Client: My target is phosphoglycerate mutase from Amylolactobacillus: MKEIEVYFVRHGETMYNLMRKMQGWSDTPLTERGIPVLEATAQKLQNTHFDAVYSSDLKRAVDTAKIMLTANHATDTQIIESRNLREVFFGSFEGENEEETWERVGAPYGIKTIAEFRDHYSPDFLRNATKEADVRHLAENAQEVKVRLQAGLQEIYQASADHSRILVATHGGVIKDLVSKNSPAGSPYHTQFPKNGSVTKTRLTGQNIIIDDYNLLP

My starting minibinder is: MLKLKKVASATVKIDPIVKESFEEVIEAVPELMKELGLSLKKYIIEDPGIVKDESGKIKDIKIEIDVEAADGRKFLAIYKNNELTLYEVLN

Structure prediction before any mutation:
């Protein structure tokens, strides 16, 4: 069965990350201080050949992919943008204070912080709770995120030759969900959120996803 | 598909308010494990199955919890119909 390597890169730090604001489909520029961190990641991979490079179509991810490619000496390809690789959409919470948002999302369940959600609740719980708390009901639920992310990964898998290595610039929430769903219960991966500019190394075989390394920084 | 072996159960009486139901069930898991000589290390609560009546009041709730014991064994705790059942996850 065909096996490919997929390196996920969480985009660099953005203004909304710095301001602690909910950033799903809302999009803000990479911060000045986040660029050196991202460049260090890019330098670590500068001699790694990628057979293809994919990105979320949100600018913060596209800009991250561009930085990765600019530093790379072994890869000459175009960035393929995919809407299916976007961050979770937070609906009416977009641009709101993160701590206040998670308090509101968790209130019906006695959960007060994102740390509590990450420590003891599944990604599906968190996505569905977020949509439930959104007064406009616009946020993505767990099934909506799962369907599009699976579609995005299958597009990459089907387009790739056996033993290919693929770079994917994407977002913290979807990387975290992917790792949580494909790691044993109680794994430290369930409590760790991937840092800006970190690399998560995986292998895809059919519909199976194996997490080789998570949340790597130089 | 998980292969499961029932290893314990207990009755957990709750009010049908979602918040209180979660707390009572969560607190019952380590107690049920203690009866088997096990200590809770980590747990993850899955998205609950919630059934509401026509007025929006919760009529029924199913809670699944992925559980790891301190000795590394994996369990699935399922709460349904006022009963918490602990299953050992078999490979």
């Amino acid at each position: 069965m065909k096996e490919i390597e997929v390196y996920f890169v969480r985009h660099g730090e953005t203004m909304y990350n710095l301001m602690r604001k909910m950033q799903g489909w809302s999009d803000t520029p990479l911060t000045e201080r986040g660029i050196p961190v991202l460049e260090a990641t890019a330098q670590k991979l500068q001699n790694t050949h990628f057979d293809a490079v994919y990105s979320s179509d949100l600018k913060r991810a596209v800009d991250t992919a561009k930085i990765m490619l600019t530093a790379n000496h072994a890869t000459d390809t175009q960035i393929i943008e995919s809407r299916n690789l976007r961050e979770v959409f937070f609906g009416s919470f977009e641009g709101e204070n993160e701590e206040e948002t998670w308090e509101r999302v968790g209130a019906p369940y006695g959960i007060k912080t994102i740390a509590e959600f990450r420590d003891h609740y599944s990604p599906d719980f968190l996505r569905n709770a977020t949509k439930e708390a959104d007064v406009r009901h616009l946020a993505e639920n767990a099934q909506e995120v799962k369907v599009r992310l699976q579609a995005g990964l299958q597009e990459i898998y089907q387009a790739s030759a056996d033993h290919s290595r693929i770079l994917v610039a994407t977002h913290g929430g979807v990387i975290k969900d992917l790792v949580s769903k494909n790691s044993p219960a109680g794994s430290p991966y369930h409590t760790q959120f991937p840092k800006n500019g970190s690399v998560t190394k995986t292998r895809l075989t059919g519909q199976n996803i194996i997490i080789d390394d998570y949340n790597l920084l130089p | 598909m998980l292969k499961l072996k029932k290893v314990a159960s207990a009755t957990v009486k709750i009010d049908p308010i979602v918040k209180e139901s979660f707390e009572e069930v969560i607190e019952a898991v380590p107690e049920l494990m203690k009866e088997l000589g096990l200590s809770l290390k980590k747990y993850i609560i899955e998205d609950p199955g919630i059934v509401k009546d026509e007025s929006g009041k919760i009529k029924d709730i199913k809670i699944e919890i992925d559980v790891e014991a301190a000795d590394g064994r994996k369990f699935l705790a399922i709460y349904k119909n006022n009963e918490l059942t602990l299953y050992e996850v078999l490979n």

Where do they meet?

Consultant: The binder's second strand forms backbone hydrogen bonds with target H120 and S122. The following loop lies against target D124, F125 and N128, and the first helix against Y109 and F125. Residues numbered above 100 are the target's; the rest are the binder's. Every structure and binding verdict here comes from computation, not experiment.

Client: What about V to L at position 18, K to V at 42 and E to F at 68?

Consultant: That candidate is far inferior by the score. It has no reliable placement, so the fate of K42's hydrogen bond to target D119 is unclear, as is which mutation is responsible.

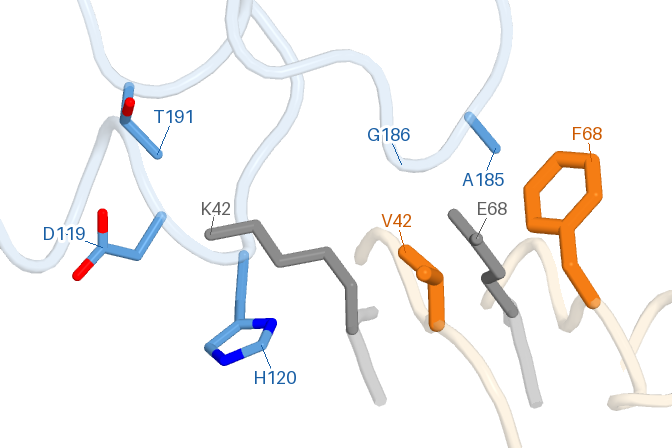
K to V at 42 and E to F at 68 near target D119 and G186, with old side chains gray, new ones orange and target residues blue. The close-ups each come from a single predicted structure, whose polar contacts are dashed; the text follows the consensus of the predictions, so the two can differ.

Client: And I to V at position 44, E to A at 68 and K to A at 74?

Consultant: Predicted affinity is about unchanged, so the starting design stays. On strand 2, valine trades target H120 for H190, while the other two positions hardly engage either way.

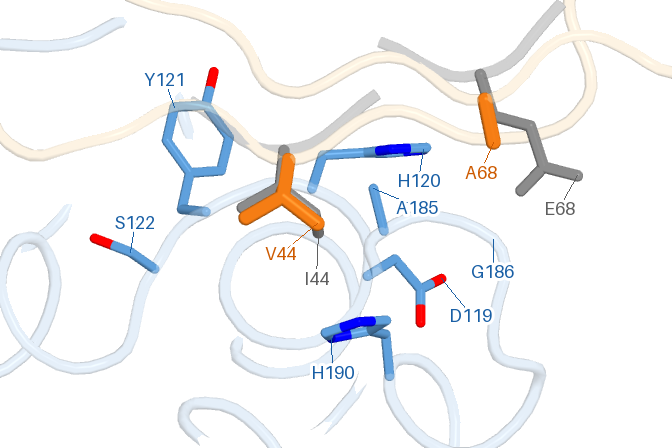
I to V at 44 and E to A at 68 near target H120, A185 and H190.

Client: F to I at position 22, Y to H at 43 and I to Q at 45?

Consultant: These are expected to reduce affinity sharply. No dependable complex emerges; possibly polar glutamine suits target Y121 and F125 less than isoleucine does.

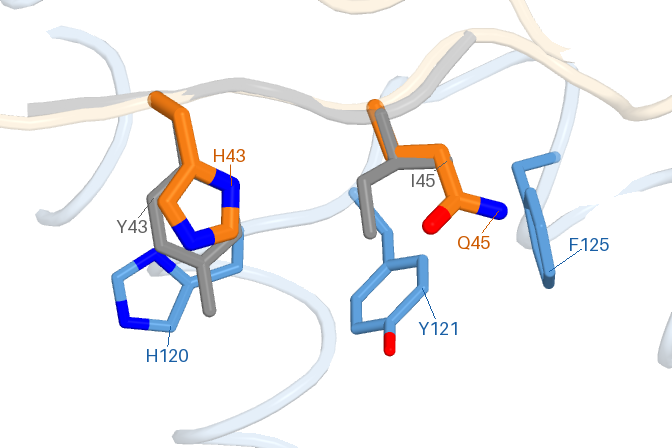
I to Q at 45 and Y to H at 43, overlaid on the earlier pose near target H120, Y121 and F125.

Client: K to Q at position 42, I to V at 63 and K to Q at 74?

Consultant: Superior by the score, this becomes the best design so far. Q42 hydrogen-bonds to target H120 instead of D119, V63 stays off the interface, and Q74 grazes A185. Some neighboring contacts disappear, so the gain has no obvious explanation.

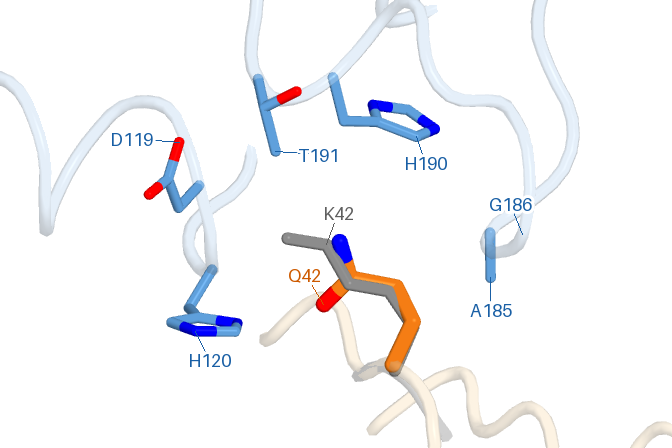
K to Q at 42 near target D119 and H120.

Client: I to M at position 26, Q to Y at 42 and E to L at 68?

Consultant: The score rates this far inferior, and its placement is uncertain. It replaces side chains that hydrogen-bond to target H120 and G186, but no single mutation can be blamed.

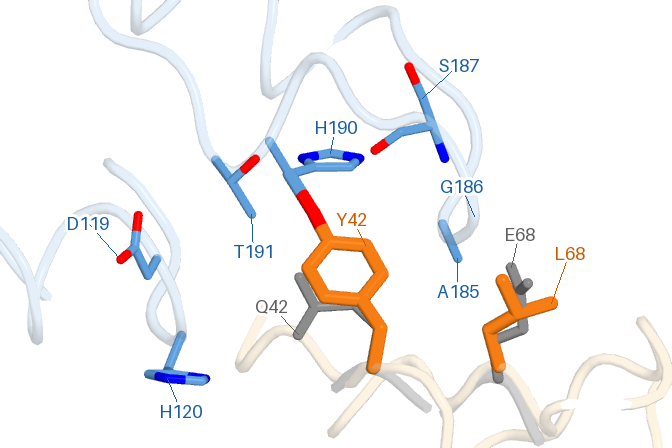
Q to Y at 42 and E to L at 68 near target H120 and G186.

Client: How about F to L at position 22, E to K at 46 and D to N at 47?

Consultant: That is expected to reduce affinity. Helix position 22 and loop position 47 both stop packing against target F125, a plausible cause. N47 retains the hydrogen bond to N128, and K46 remains peripheral.

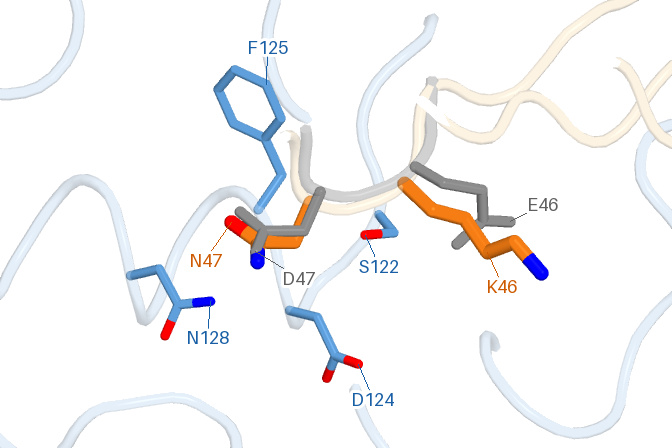
D to N at 47 and E to K at 46 near target F125 and N128.

Client: L to I at position 40 and E to A at 68?

Consultant: The pair is expected to enhance affinity and carries forward. I40 makes no lasting contact. On strand 4, alanine gives up glutamate's hydrogen bond to target G186 and rests against A185. Binder Q42 switches its bond from H120 to the G186 backbone and also meets H190, perhaps because alanine leaves room.

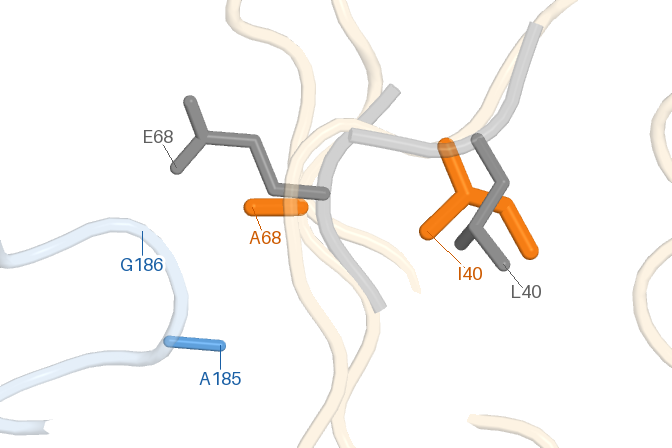
E to A at 68 and L to I at 40, with target A185 and G186.

Client: I to V at position 44 and P to L at 48?

Consultant: This candidate is far inferior by the score, with no trustworthy docking. Valine appears tolerable in an earlier combination, so suspicion falls on losing proline, which touches target F125 and may stiffen the binder's loop.

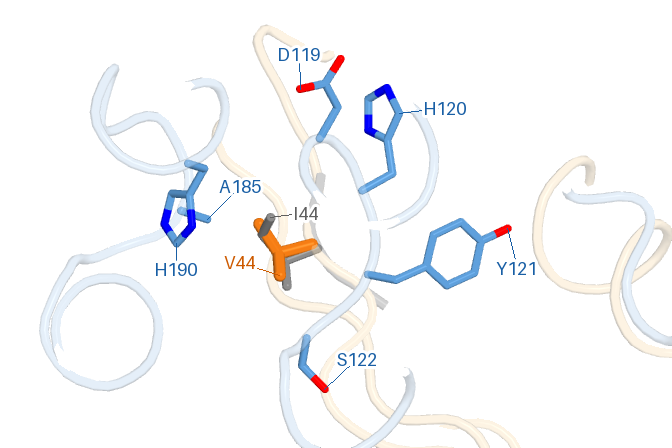
I to V at 44 near target H120, S122 and H190.

Client: S to E at position 9 and F to L at 22?

Consultant: By the score it is superior, making it the best design so far. Leucine reaches both target Y109 and F125, where phenylalanine now reaches only F125. That hydrophobic bridge may help, though the earlier L22 candidate lacks it, and E9, off the interface on strand 1, could contribute.

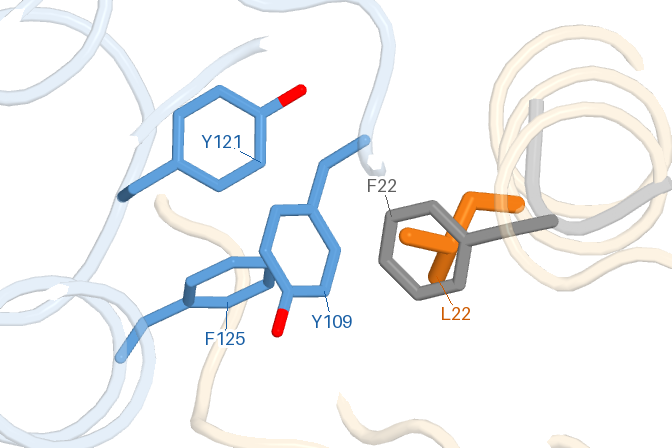
F to L at 22 near target Y109 and F125.

Client: E to G at position 46, D to A at 47 and I to K at 50?

Consultant: Together they are expected to reduce affinity greatly. A47 loses the hydrogen bonds to target S122 and N128, and the binder's helix loses contacts with Y109 and G110. A new salt bridge from K50 to target E132 apparently cannot compensate.

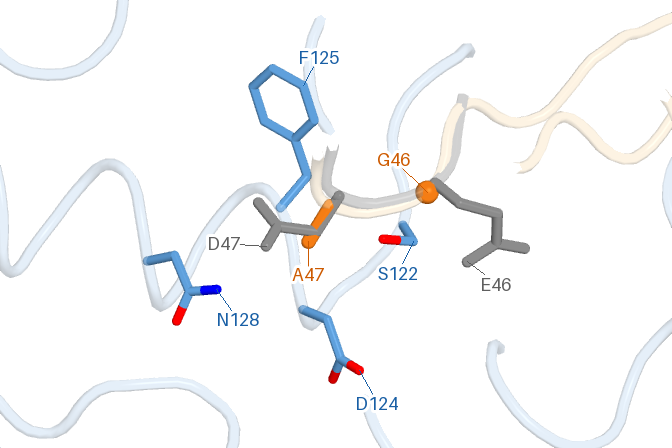
D to A at 47 and E to G at 46 near target S122 and N128.

Client: S to T at position 21, E to G at 46 and I to K at 50?

Consultant: Even with D47 intact, this is far inferior by the score. T21 stays off the target and the salt bridge forms again, but the binder shifts and K19 leaves target G110. Glycine may loosen the loop, although its effect cannot be separated from lysine's.

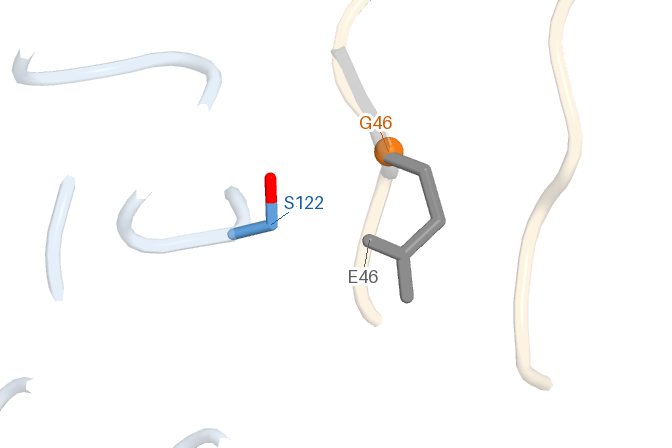
E to G at 46 near target S122.

Client: V to E at position 18 and Q to K at 74?

Consultant: Predicted affinity drops steeply, and the arrangement is unresolved. In the best design so far, V18 lies against target Y109 and Q74 hydrogen-bonds to the A185 backbone. Charged replacements may suit those spots poorly.

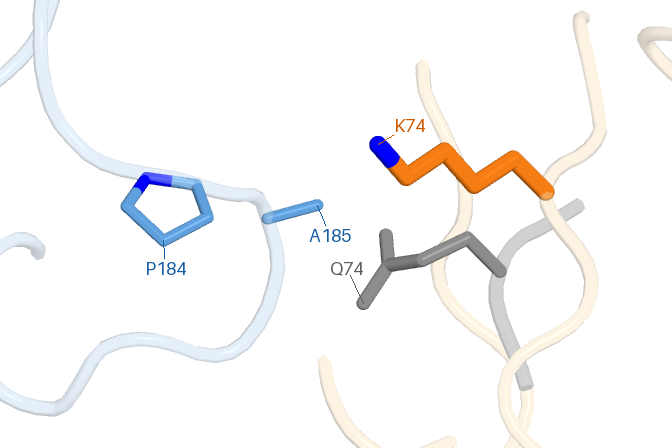
Q to K at 74 near target P184 and A185.

Client: What of V to P at position 18 and E to K at 23?

Consultant: It is inferior by the score. P18 loses target Y109, its neighbor K19 loses G110, and K23 adds no contact. Proline lacks a backbone hydrogen-bond donor and may distort the helix.

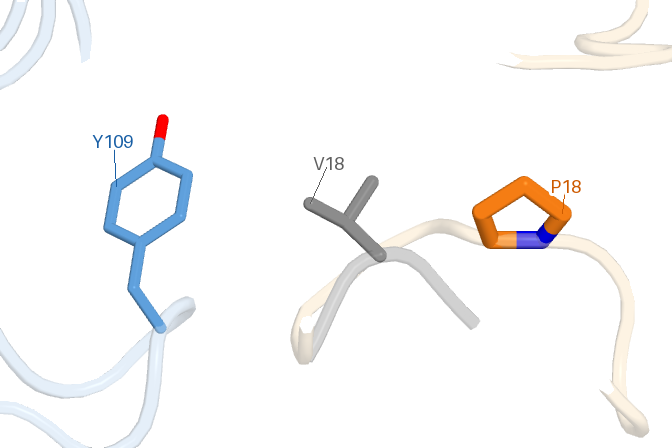
V to P at 18 near target Y109.

Client: K to Q at position 41 and E to G at 46?

Consultant: These are expected to reduce affinity substantially, and no convincing fit is found. K41 normally leans on target G186. E46 only brushes the target, yet every candidate with glycine there fares badly, suggesting that loop shape matters.

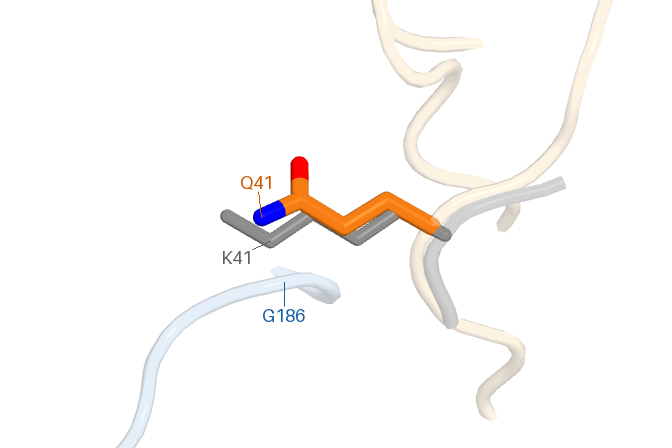
K to Q at 41, overlaid on the earlier pose near target G186.

Client: D to P at position 47 and K to N at 57?

Consultant: The result is far inferior by the score and cannot be placed reliably. K57 has no steady target contact, so proline is the likelier cause: it cannot reproduce aspartate's side-chain hydrogen bond to target N128, and it constrains the backbone.

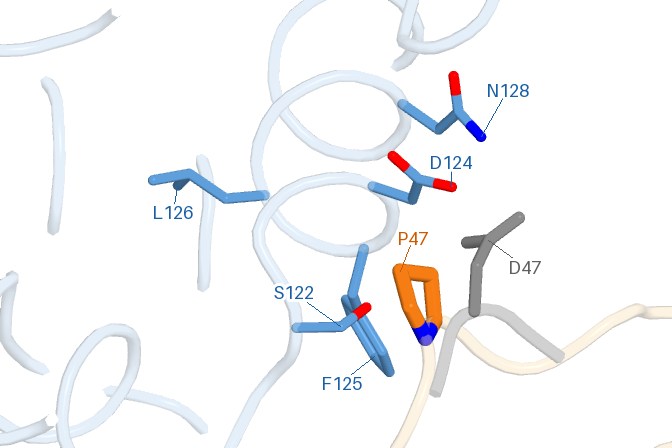
D to P at 47, overlaid on the earlier pose near target S122 and N128.

Client: I to L at position 26 and I to E at 44?

Consultant: This is expected to reduce affinity markedly. Position 26 still skims target Y121, but E44 loses packing against H120, A185 and H190. Partly burying a charge there is probably costly.

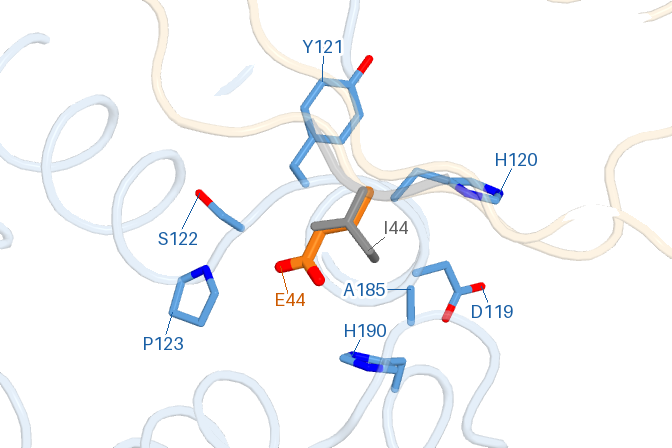
I to E at 44 near target H120, A185 and H190.

Client: Y to S at position 43 and I to Y at 44?

Consultant: The score marks it far inferior. S43 loses the backbone hydrogen bond and packing with target H120, while Y44 keeps most contacts but loses A185. Weakened strand pairing may be responsible.

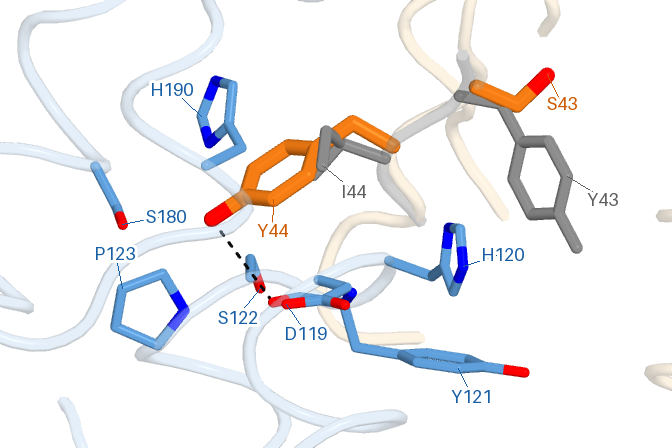
I to Y at 44 and Y to S at 43 near target H120, Y121 and H190.

Client: Which design is best overall?

Consultant: The one carrying E9, L22, I40, Q42, V63, A68 and Q74, far superior to the start by the score and with a confidently predicted interface: MLKLKKVAEATVKIDPIVKESLEEVIEAVPELMKELGLSIKQYIIEDPGIVKDESGKIKDIKVEIDVAAADGRQFLAIYKNNELTLYEVLN

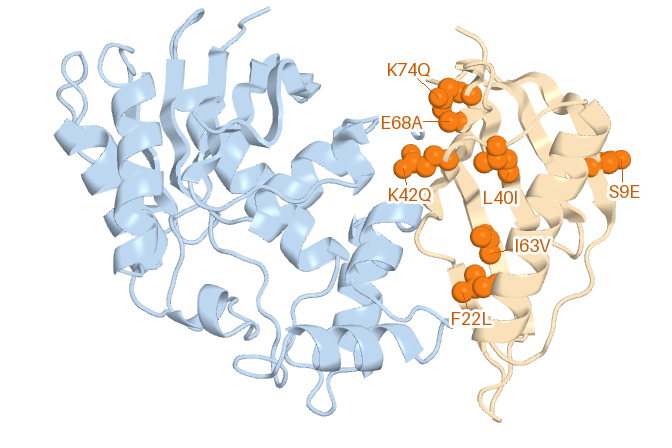
The final complex, with the target pale blue, the binder pale orange and side chains that differ from the start as orange spheres.

Client: So what does this target want from a binder?

Consultant: The predictions favor a strand paired with target H120 and S122, bearing aromatic Y43 and branched hydrophobic I44 and I45. In the loop, they favor D47 for hydrogen bonding to target N128 and P48 against F125. On the helix, aliphatic V18 and L22 join K19 in covering target Y109. Around target A185 and G186, they favor small A68, packing from K41 and neutral hydrogen-bonding glutamines at 42 and 74.

Because the mutations come in groups, individual roles remain inferences. Still, the predictions argue against charge at 18 or 44, a polar residue at 45, serine at 43, glycine at 46, proline at 18, and replacing D47 or P48.